Designing a minibinder against MraZ

The target is the transcriptional regulator MraZ from Croceitalea, and its site poses a mixed chemical problem. Aromatic and aliphatic side chains lie among acidic and basic ones, so a binder must cover greasy surface while accommodating charges of both signs.

Target sequence: MDLFGQHYCKADAKGRVTLPTALKNQLMSVLNDDFILKRAIFQRCLELYPKSTFQKALAEVKRERRISREYDLFYRKYMAGVKPDVRVDADTGRFQIPKDLLEFAGITKEVSLHCGDGCIEIWDKQQYEEVLKEGDAVYPDVAESIFNKPNTEPKKVGEDE

Starting binder, 84 residues: DNEPKFEVLSEEVTKSKKGKLQILKLKAKQKSKKSGEIIIGEGTAYMFKGFASYTYKFNKKSDYPEAKKRFLILLQMKLFVVNQ

Computed backbone of the complex, before any changes:
Amino acid sequence: MDLFGQHYCKADAKGRVTLPTALKNQLMSVLNDDFILKRAIFQRCLELYPKSTFQKALAEVKRERRISREYDLFYRKYMAGVKPDVRVDADTGRFQIPKDLLEFAGITKEVSLHCGDGCIEIWDKQQYEEVLKEGDAVYPDVAESIFNKPNTEPKKVGEDE
Amino acid sequence: DNEPKFEVLSEEVTKSKKGKLQILKLKAKQKSKKSGEIIIGEGTAYMFKGFASYTYKFNKKSDYPEAKKRFLILLQMKLFVVNQ
């Protein structure tokens, strides 16, 4: 499933957000399924996955299991705070972000939604803009080699050869 | 599929001149059960304040989407460990 665009919405005081219509329409085929909401590994943001998509991603993580402290630590963080059975209302696109995840991501009111690899990244809008500004200080030295290759797409993940 | 996991050949962590950008380089191999060939992956992870980007290449140009996924997970795991 390929998702596109950067979108905006607001969280209410209880952490309820509504997916913009354009993004809801892109998710139409999976809106009747449960979703997984989890913490990102490296970023202070959340990732929203259709359950079937997350199961495939998790299977790949488990396939790389090693008997090692490194894998154990990684897996614990990968699964930390995972909320299964999140329902996104098929008519409205509305869902609830639990308080612990709101606190993790620093989400207060304005939300920025970014399309990741099979998921929607959910950011506090101001925090996302600050991360981008701070990245600009080192971006020319490295990002041009990362993002200007012919196969590079505008994503956080790496590129093929 | 039942391909073996990548085995780490080398792992190196450095920083940019100003120390703001962390750079992890990883080299790993897999002997494919399907082809009998040795697949060598070389990857670089760049980390700045939790924002991670990756580049990688393999010594074979055949389409290895599963090998790509396995190598990326290994690279992410190593980056995570270094940032503990």

All structures here are computed, and every verdict on binding is a prediction drawn from a modelled interface, with nothing measured. Each step makes one or more swaps in the binder and is compared with the running best, initially the starting design.

Problem 1. Binder Lys49, in a loop, lies against target Glu134 and forms a salt bridge with it. What does Lys49Gly do?

Solution. The modelled interaction is essentially unchanged, and the swap is not kept. Glycine only grazes target Val131 and Glu134. The salt bridge appears dispensable, perhaps because water competes for both charges.

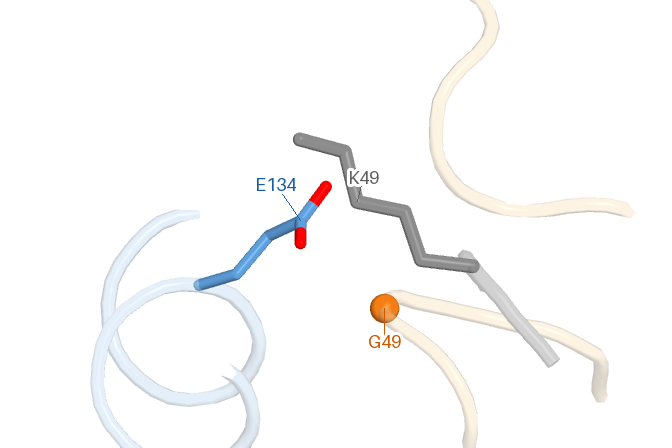
Lys49Gly beside target Glu134, with the old side chain gray, the new one orange and target residues blue, as in all the close-ups. Here and below, any dashes link polar atoms that lie close in one sampled model; a bond that most other predictions lack is treated as absent in the text.

Problem 2. Binder Phe6, a loop residue, hydrogen bonds through its backbone to target Arg66. How does Phe6Arg fare?

Solution. It underperforms in silico and is dropped. Arg6 forms a salt bridge with target Glu64 but sits near the positive Arg66, and the binder shifts. Repulsion and the loss of neighbouring contacts may outweigh the new pairing.

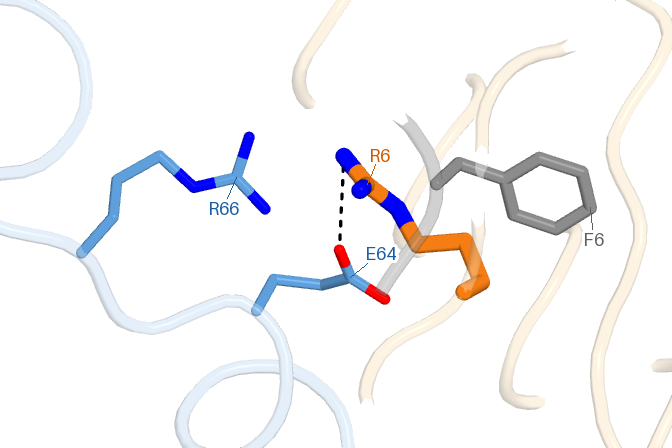
Phe6Arg with target Glu64 and Arg66.

Problem 3. Binder Lys68, on the helix, has no lasting contact with the target. What follows from Lys68Gln?

Solution. The swap is expected to reduce affinity, so the starting design stays. Gln68 makes no lasting contact either, and the small changes elsewhere offer no clear explanation.

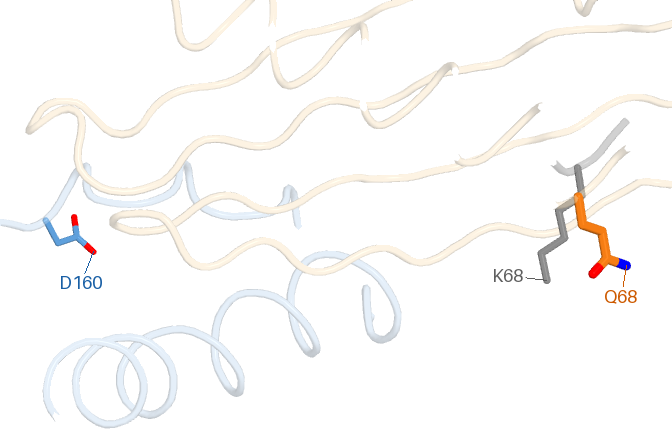
Lys68Gln with target Asp160.

Problem 4. Binder Tyr46, on a strand, rests on target Val142 and Ile146. Binder Arg70, on the helix, lies against target Glu64 and near the like-charged Arg63. What happens with Tyr46Gln and Arg70Met together?

Solution. The pair is predicted to destabilize the complex greatly and is discarded. No reliable binding arrangement emerges, so new contacts cannot be read. Losing either an aromatic cover for hydrophobic residues or a positive charge beside Glu64 could be responsible.

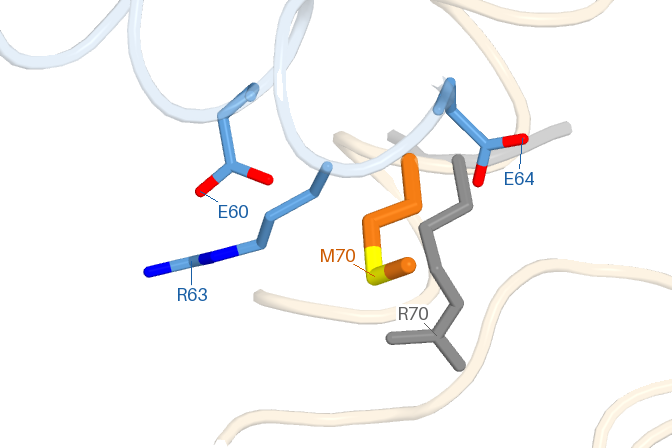
Arg70Met with target Glu60, Arg63 and Glu64.

Problem 5. Binder Lys5, in a loop, lies along target Glu64 and Arg66 and hydrogen bonds to the backbone of Arg65. Binder Leu79, on the helix, touches target Phe42. What comes of Lys5Ser with Leu79Pro?

Solution. The modelled interaction gets much weaker, and neither swap is retained. The binder's placement becomes uncertain. Serine lacks lysine's reach, while proline lacks the backbone NH that a helix uses, so either could do harm.

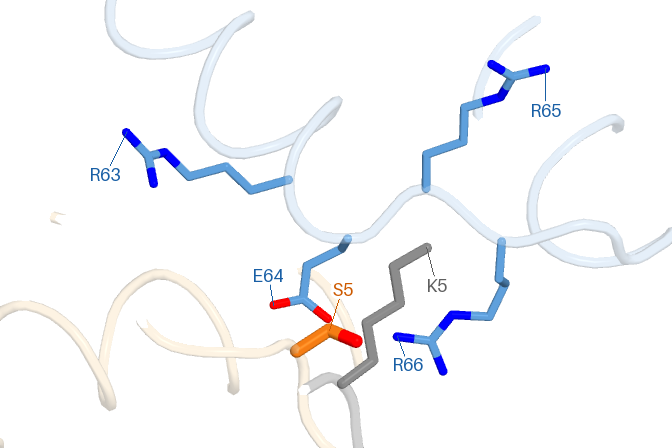
Lys5Ser with target Arg63, Glu64, Arg65 and Arg66.

Problem 6. Binder Lys5 sits against target Glu64 through Arg66, while binder Lys57, on a strand, has no persistent partner. How does Lys5Trp with Lys57Asp compare?

Solution. This design underperforms in silico and is set aside. Trp5 touches and hydrogen bonds to target Glu64, and Asp57 finds no partner. The binder moves, losing the links from its Asp1 to target Arg63 and its Phe6 to target Arg66. The bulky ring may displace this loop, though the charge reversal could also contribute.

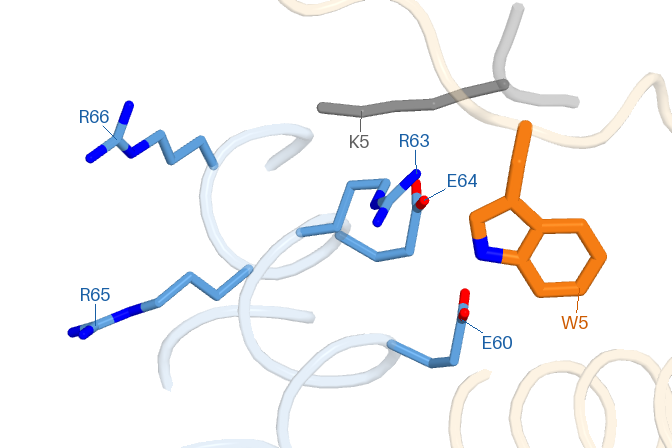
Lys5Trp with target Glu60 and Arg63 through Arg66.

Problem 7. Binder Lys5 and Arg70 both contact target Glu64. What is the effect of Lys5Asp with Arg70Met?

Solution. A large loss of affinity is predicted, with no dependable placement of the binder, and the running best stands. Removing positive charge and adding an acid near Glu64 is plausibly unfavorable, but the swaps cannot be judged separately.

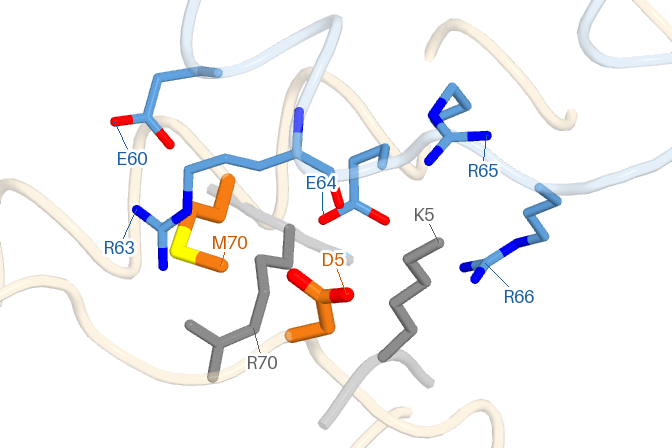
Lys5Asp and Arg70Met with target Glu60 and Arg63 through Arg66.

Problem 8. Binder Phe80, on the helix, sits against target Phe42, Leu73, Phe74 and Lys77. What does Phe80Leu do?

Solution. The modelled interaction gets much stronger, and this becomes the running best. Leu80 keeps the same partners, while binder Gln76 now reaches target Phe42 and Phe74, and binder Lys78 settles against target Glu70. A smaller hydrophobic side chain probably lets the helix seat more snugly.

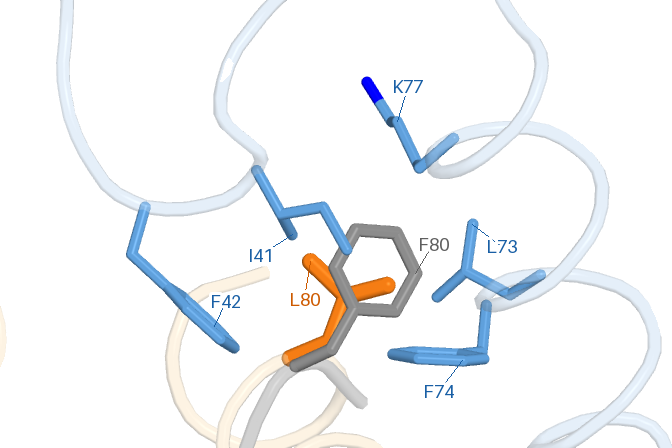
Phe80Leu with target Ile41, Phe42, Leu73, Phe74 and Lys77.

Problem 9. Binder Glu66, on the helix, forms a salt bridge with target Arg63, and binder Leu80 occupies the patch around target Phe42 and Phe74. How do Glu66Arg and Leu80Val fare together?

Solution. They outperform the running best in silico, and both are carried forward. The binder shifts, and its Arg66 pairs with target Glu60, although Arg63 remains close. Val80 retains leucine's partners. The new pairing, the more compact side chain or both could account for the gain.

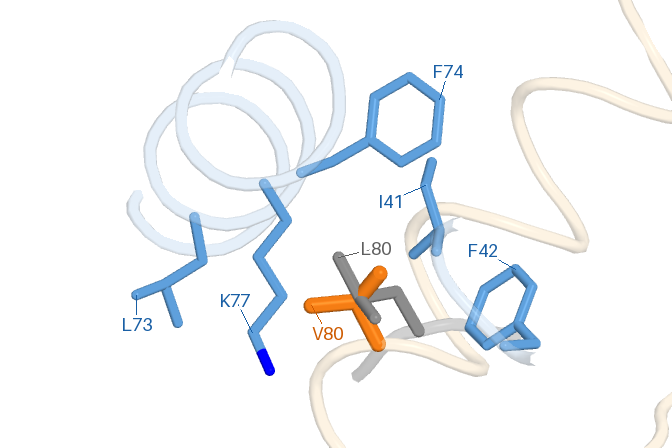
Leu80Val with target Ile41, Phe42, Leu73, Phe74 and Lys77.

Problem 10. Binder Lys5 still lies along target Glu64 through Arg66, and binder Val80 touches target Phe42, Leu73, Phe74 and Lys77. What follows from Lys5Arg with Val80Leu?

Solution. The combination is expected to reduce affinity sharply and is not adopted. Both residues keep their partners, but the binder moves and its Arg5 brings positive charge close to target Arg66. That repulsion may add to a poorer fit at position 80.

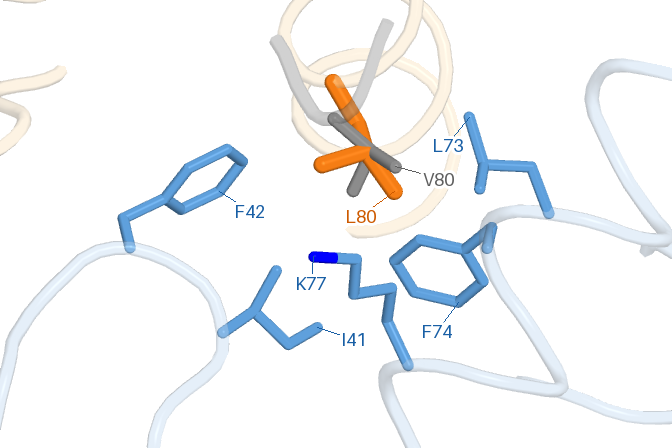
Val80Leu with target Ile41, Phe42, Leu73, Phe74 and Lys77.

Problem 11. Binder Phe51, on a strand, touches target Val131 and shares a backbone hydrogen bond with target Phe42. What happens when Phe51Val accompanies Lys5Asn, in the loop beside target Glu64 and Arg66?

Solution. The modelled interaction weakens, and both swaps are dropped. Asn5 merely brushes Glu64 and Arg66, and Val51 scarcely reaches Phe42 and Gln43. In the shifted complex, the backbone bond to Phe42 passes to binder Ala52. Both replacements may be too short to cover the same surface.

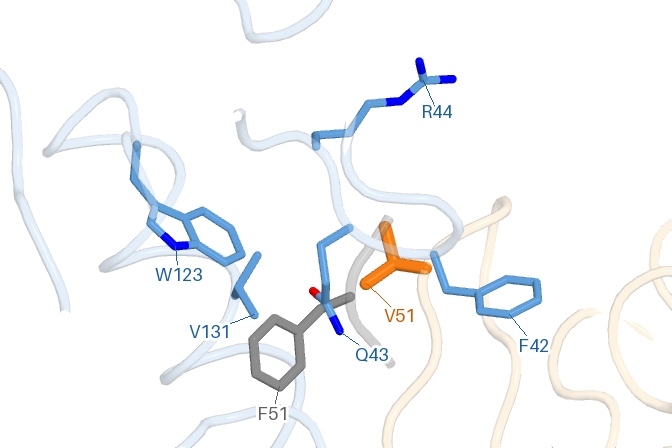
Phe51Val with target Phe42, Gln43, Arg44, Trp123 and Val131.

Problem 12. Binder Tyr64 lies in a loop without steady contact with the target. What does Tyr64Phe do?

Solution. Predicted affinity stays about level, and the running best is retained. Phe64 also stays clear of the target. Although the binder moves, the hydroxyl seems to matter little here.

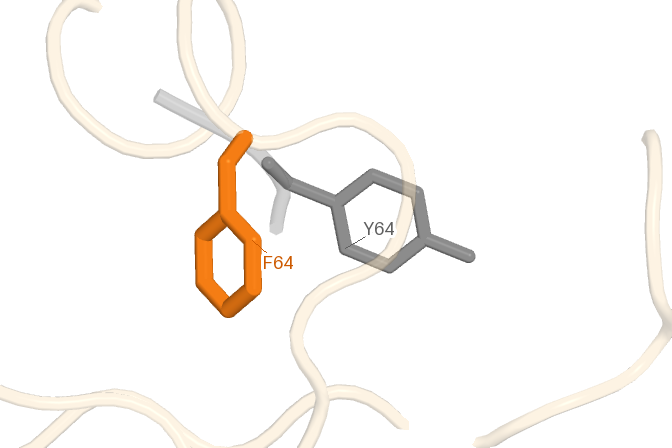
Tyr64Phe, with no target residue near enough to draw.

Problem 13. Binder Phe51 contacts target Val131 and the backbone of Phe42, while binder Thr55, on the same strand, just grazes target Ile146. How does Phe51His with Thr55Ile compare?

Solution. The two designs perform alike in silico, so nothing is carried forward. His51 hydrogen bonds to target Gln43 and also touches Arg44, Trp123 and Val131, while Ile55 has no stable contact. A polar ring seems tolerable at 51, though losses elsewhere as the binder shifts may offset its added contacts.

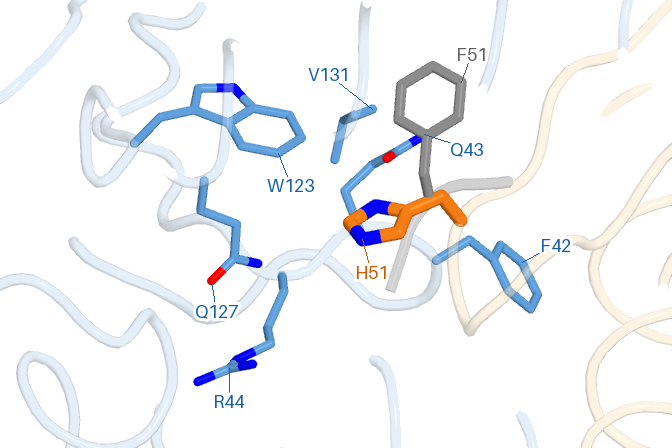
Phe51His with target Phe42, Gln43, Arg44, Trp123, Gln127 and Val131.

Problem 14. Binder Val80 rests on target Phe42, Leu73, Phe74 and Lys77. What does Val80Leu do alone?

Solution. It is predicted to destabilize the complex, and valine stays. Leu80 additionally reaches target Ile41, but the binder shifts and its Lys69 leaves target Glu60. The patch apparently prefers the more compact side chain. This supports a role for valine in step 9, and the larger loss in step 10 suggests that Lys5Arg carries its own cost.

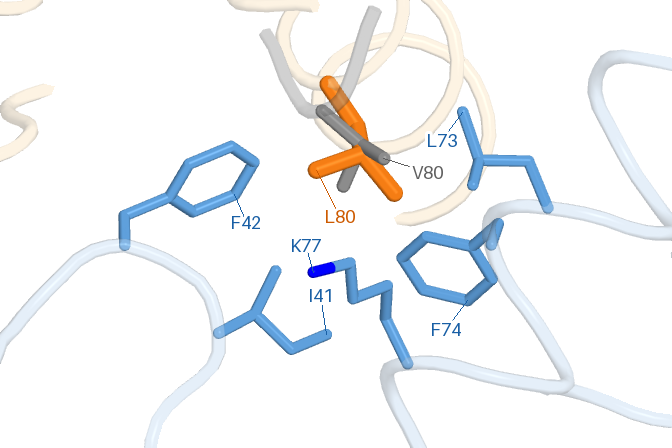
Val80Leu as a single swap, with target Ile41, Phe42, Leu73, Phe74 and Lys77.

Problem 15. Binder Lys69, on the helix, lies against target Glu60. What comes of Lys69Arg?

Solution. No appreciable change in affinity is expected, and lysine is kept. Arg69 still touches Glu60, while binder Arg70 trades its salt bridge with target Glu64 for one with Glu60. Either long, basic side chain appears to serve.

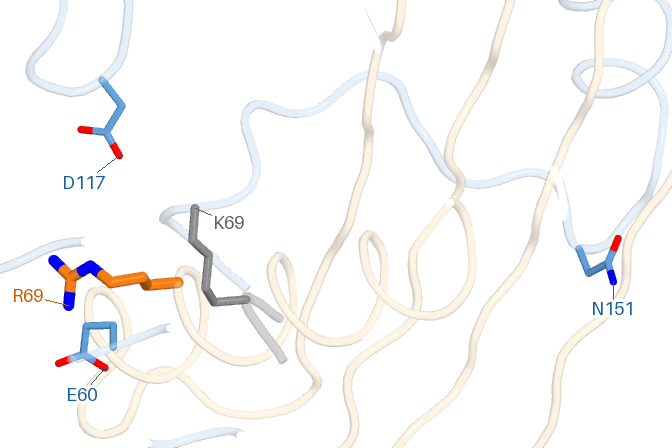
Lys69Arg with target Glu60, Asp117 and Asn151.

Problem 16. Binder Tyr54, on a strand, makes only glancing contact with target Phe42. How does Tyr54Phe fare?

Solution. The swap is expected to enhance affinity and joins the running best. Phe54 now rests firmly on Phe42, perhaps because the ring can approach without burying a hydroxyl. As the binder shifts, its Arg70 loses both an unfavorable approach to target Arg63 and the salt bridge with Glu64.

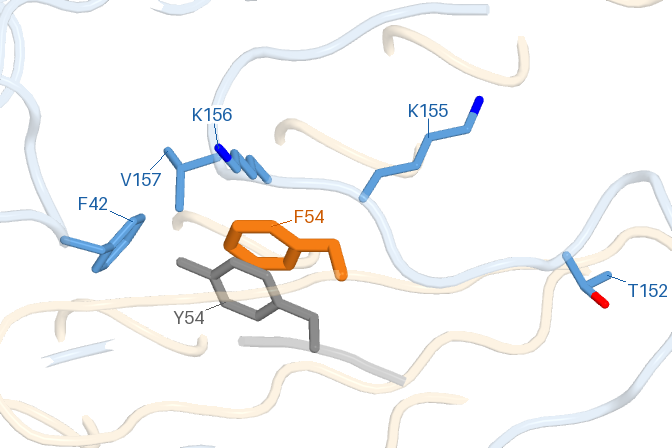
Tyr54Phe with target Phe42, Thr152, Lys155, Lys156 and Val157.

Problem 17. Binder Tyr56, on a strand, lightly brushes target Lys155, and binder Val80 covers target Phe42, Leu73, Phe74 and Lys77. What is the effect of Tyr56Ser with Val80Lys?

Solution. The design badly underperforms in silico and is discarded. Ser56 only skims target Asp160. Lys80 hydrogen bonds to the backbone of target Ile41 but loses Leu73 and Phe74, and the shifted binder gives up hydrogen bonds to target Gln43 and Arg44. A charge in this greasy patch is a likely cause, though removing the tyrosine could also disturb the fold.

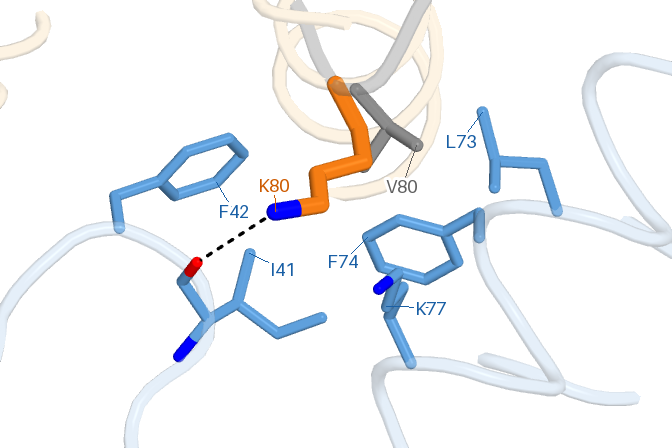
Val80Lys with target Ile41, Phe42, Leu73, Phe74 and Lys77.

Problem 18. Binder Tyr46 covers target Val142, Ser145 and Ile146 and hydrogen bonds to the backbone of Ser145. Binder Ala52 touches target Phe42 and bonds through its backbone to Gln43. What happens with the strand swaps Tyr46Pro and Ala52Arg?

Solution. The modelled interaction gets weaker, and neither is kept. Pro46 retains only Val142. Arg52 touches Gln43 and forms salt bridges with target Glu47 and Glu121, but the binder shifts, its Met47 leaving target Phe42 and its Gly50 losing a backbone bond to target Arg44. The new charge pairs apparently cannot repay the lost packing and backbone bonding.

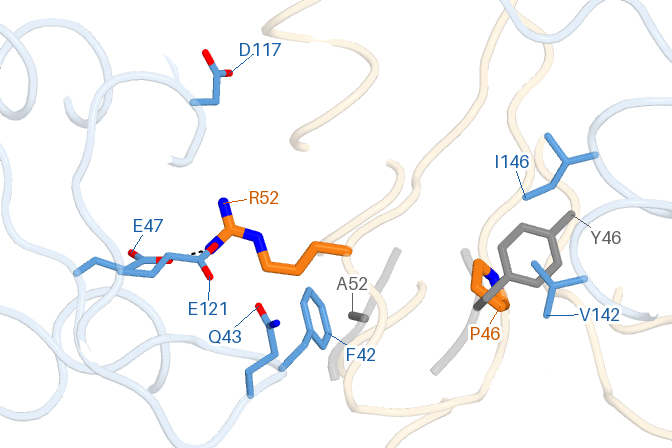
Ala52Arg and Tyr46Pro with target Phe42, Gln43, Glu47, Asp117, Glu121, Val142 and Ile146.

The overall best is the design from step 16, which carries Tyr54Phe, Glu66Arg and Phe80Val. It far outperforms the start in silico, and its interface is predicted with confidence.

Final binder: DNEPKFEVLSEEVTKSKKGKLQILKLKAKQKSKKSGEIIIGEGTAYMFKGFASFTYKFNKKSDYPRAKKRFLILLQMKLVVVNQ

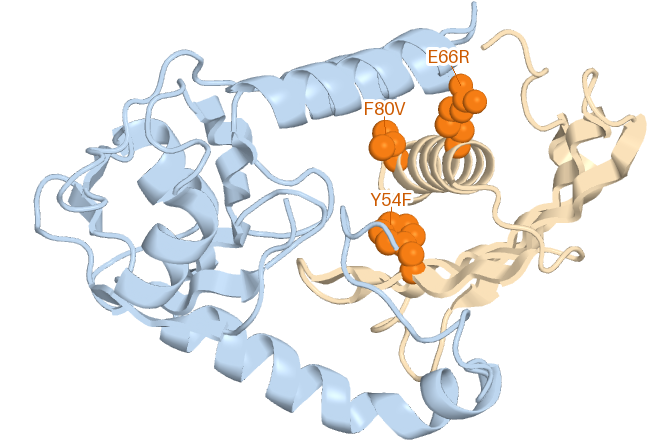
The final complex, with the target pale blue, the binder pale orange and side chains that differ from the start as orange spheres.

For this target, the predictions favor well-fitted hydrophobic contact around its Phe42 and Phe74. Binder position 80 does best with a compact aliphatic side chain, valine ahead of leucine and leucine ahead of phenylalanine, while position 54 prefers phenylalanine to tyrosine. Binder Met47, Ala52, Ile73, Gln76, Met77 and Leu79 complete this surface. Binder Tyr46 and Phe48 cover the target stretch from Glu134 to Ile146, a ring suits position 51, and the backbone at 50 and 52 bonds to target Arg44 and Gln43.

Near target Glu60 and Glu64, the predictions favor keeping the binder's long basic residues, notably Lys5 and Arg70, although these and Tyr46 are only ever replaced alongside other swaps. Binder Arg66 has no proven benefit of its own and no steady contact in the final model. The models argue against bulk or charge at 80, added arginines near target Arg66, and probably proline in the contacting helix or strand. A new salt bridge alone is a poor guide to predicted affinity, especially when it costs packing elsewhere.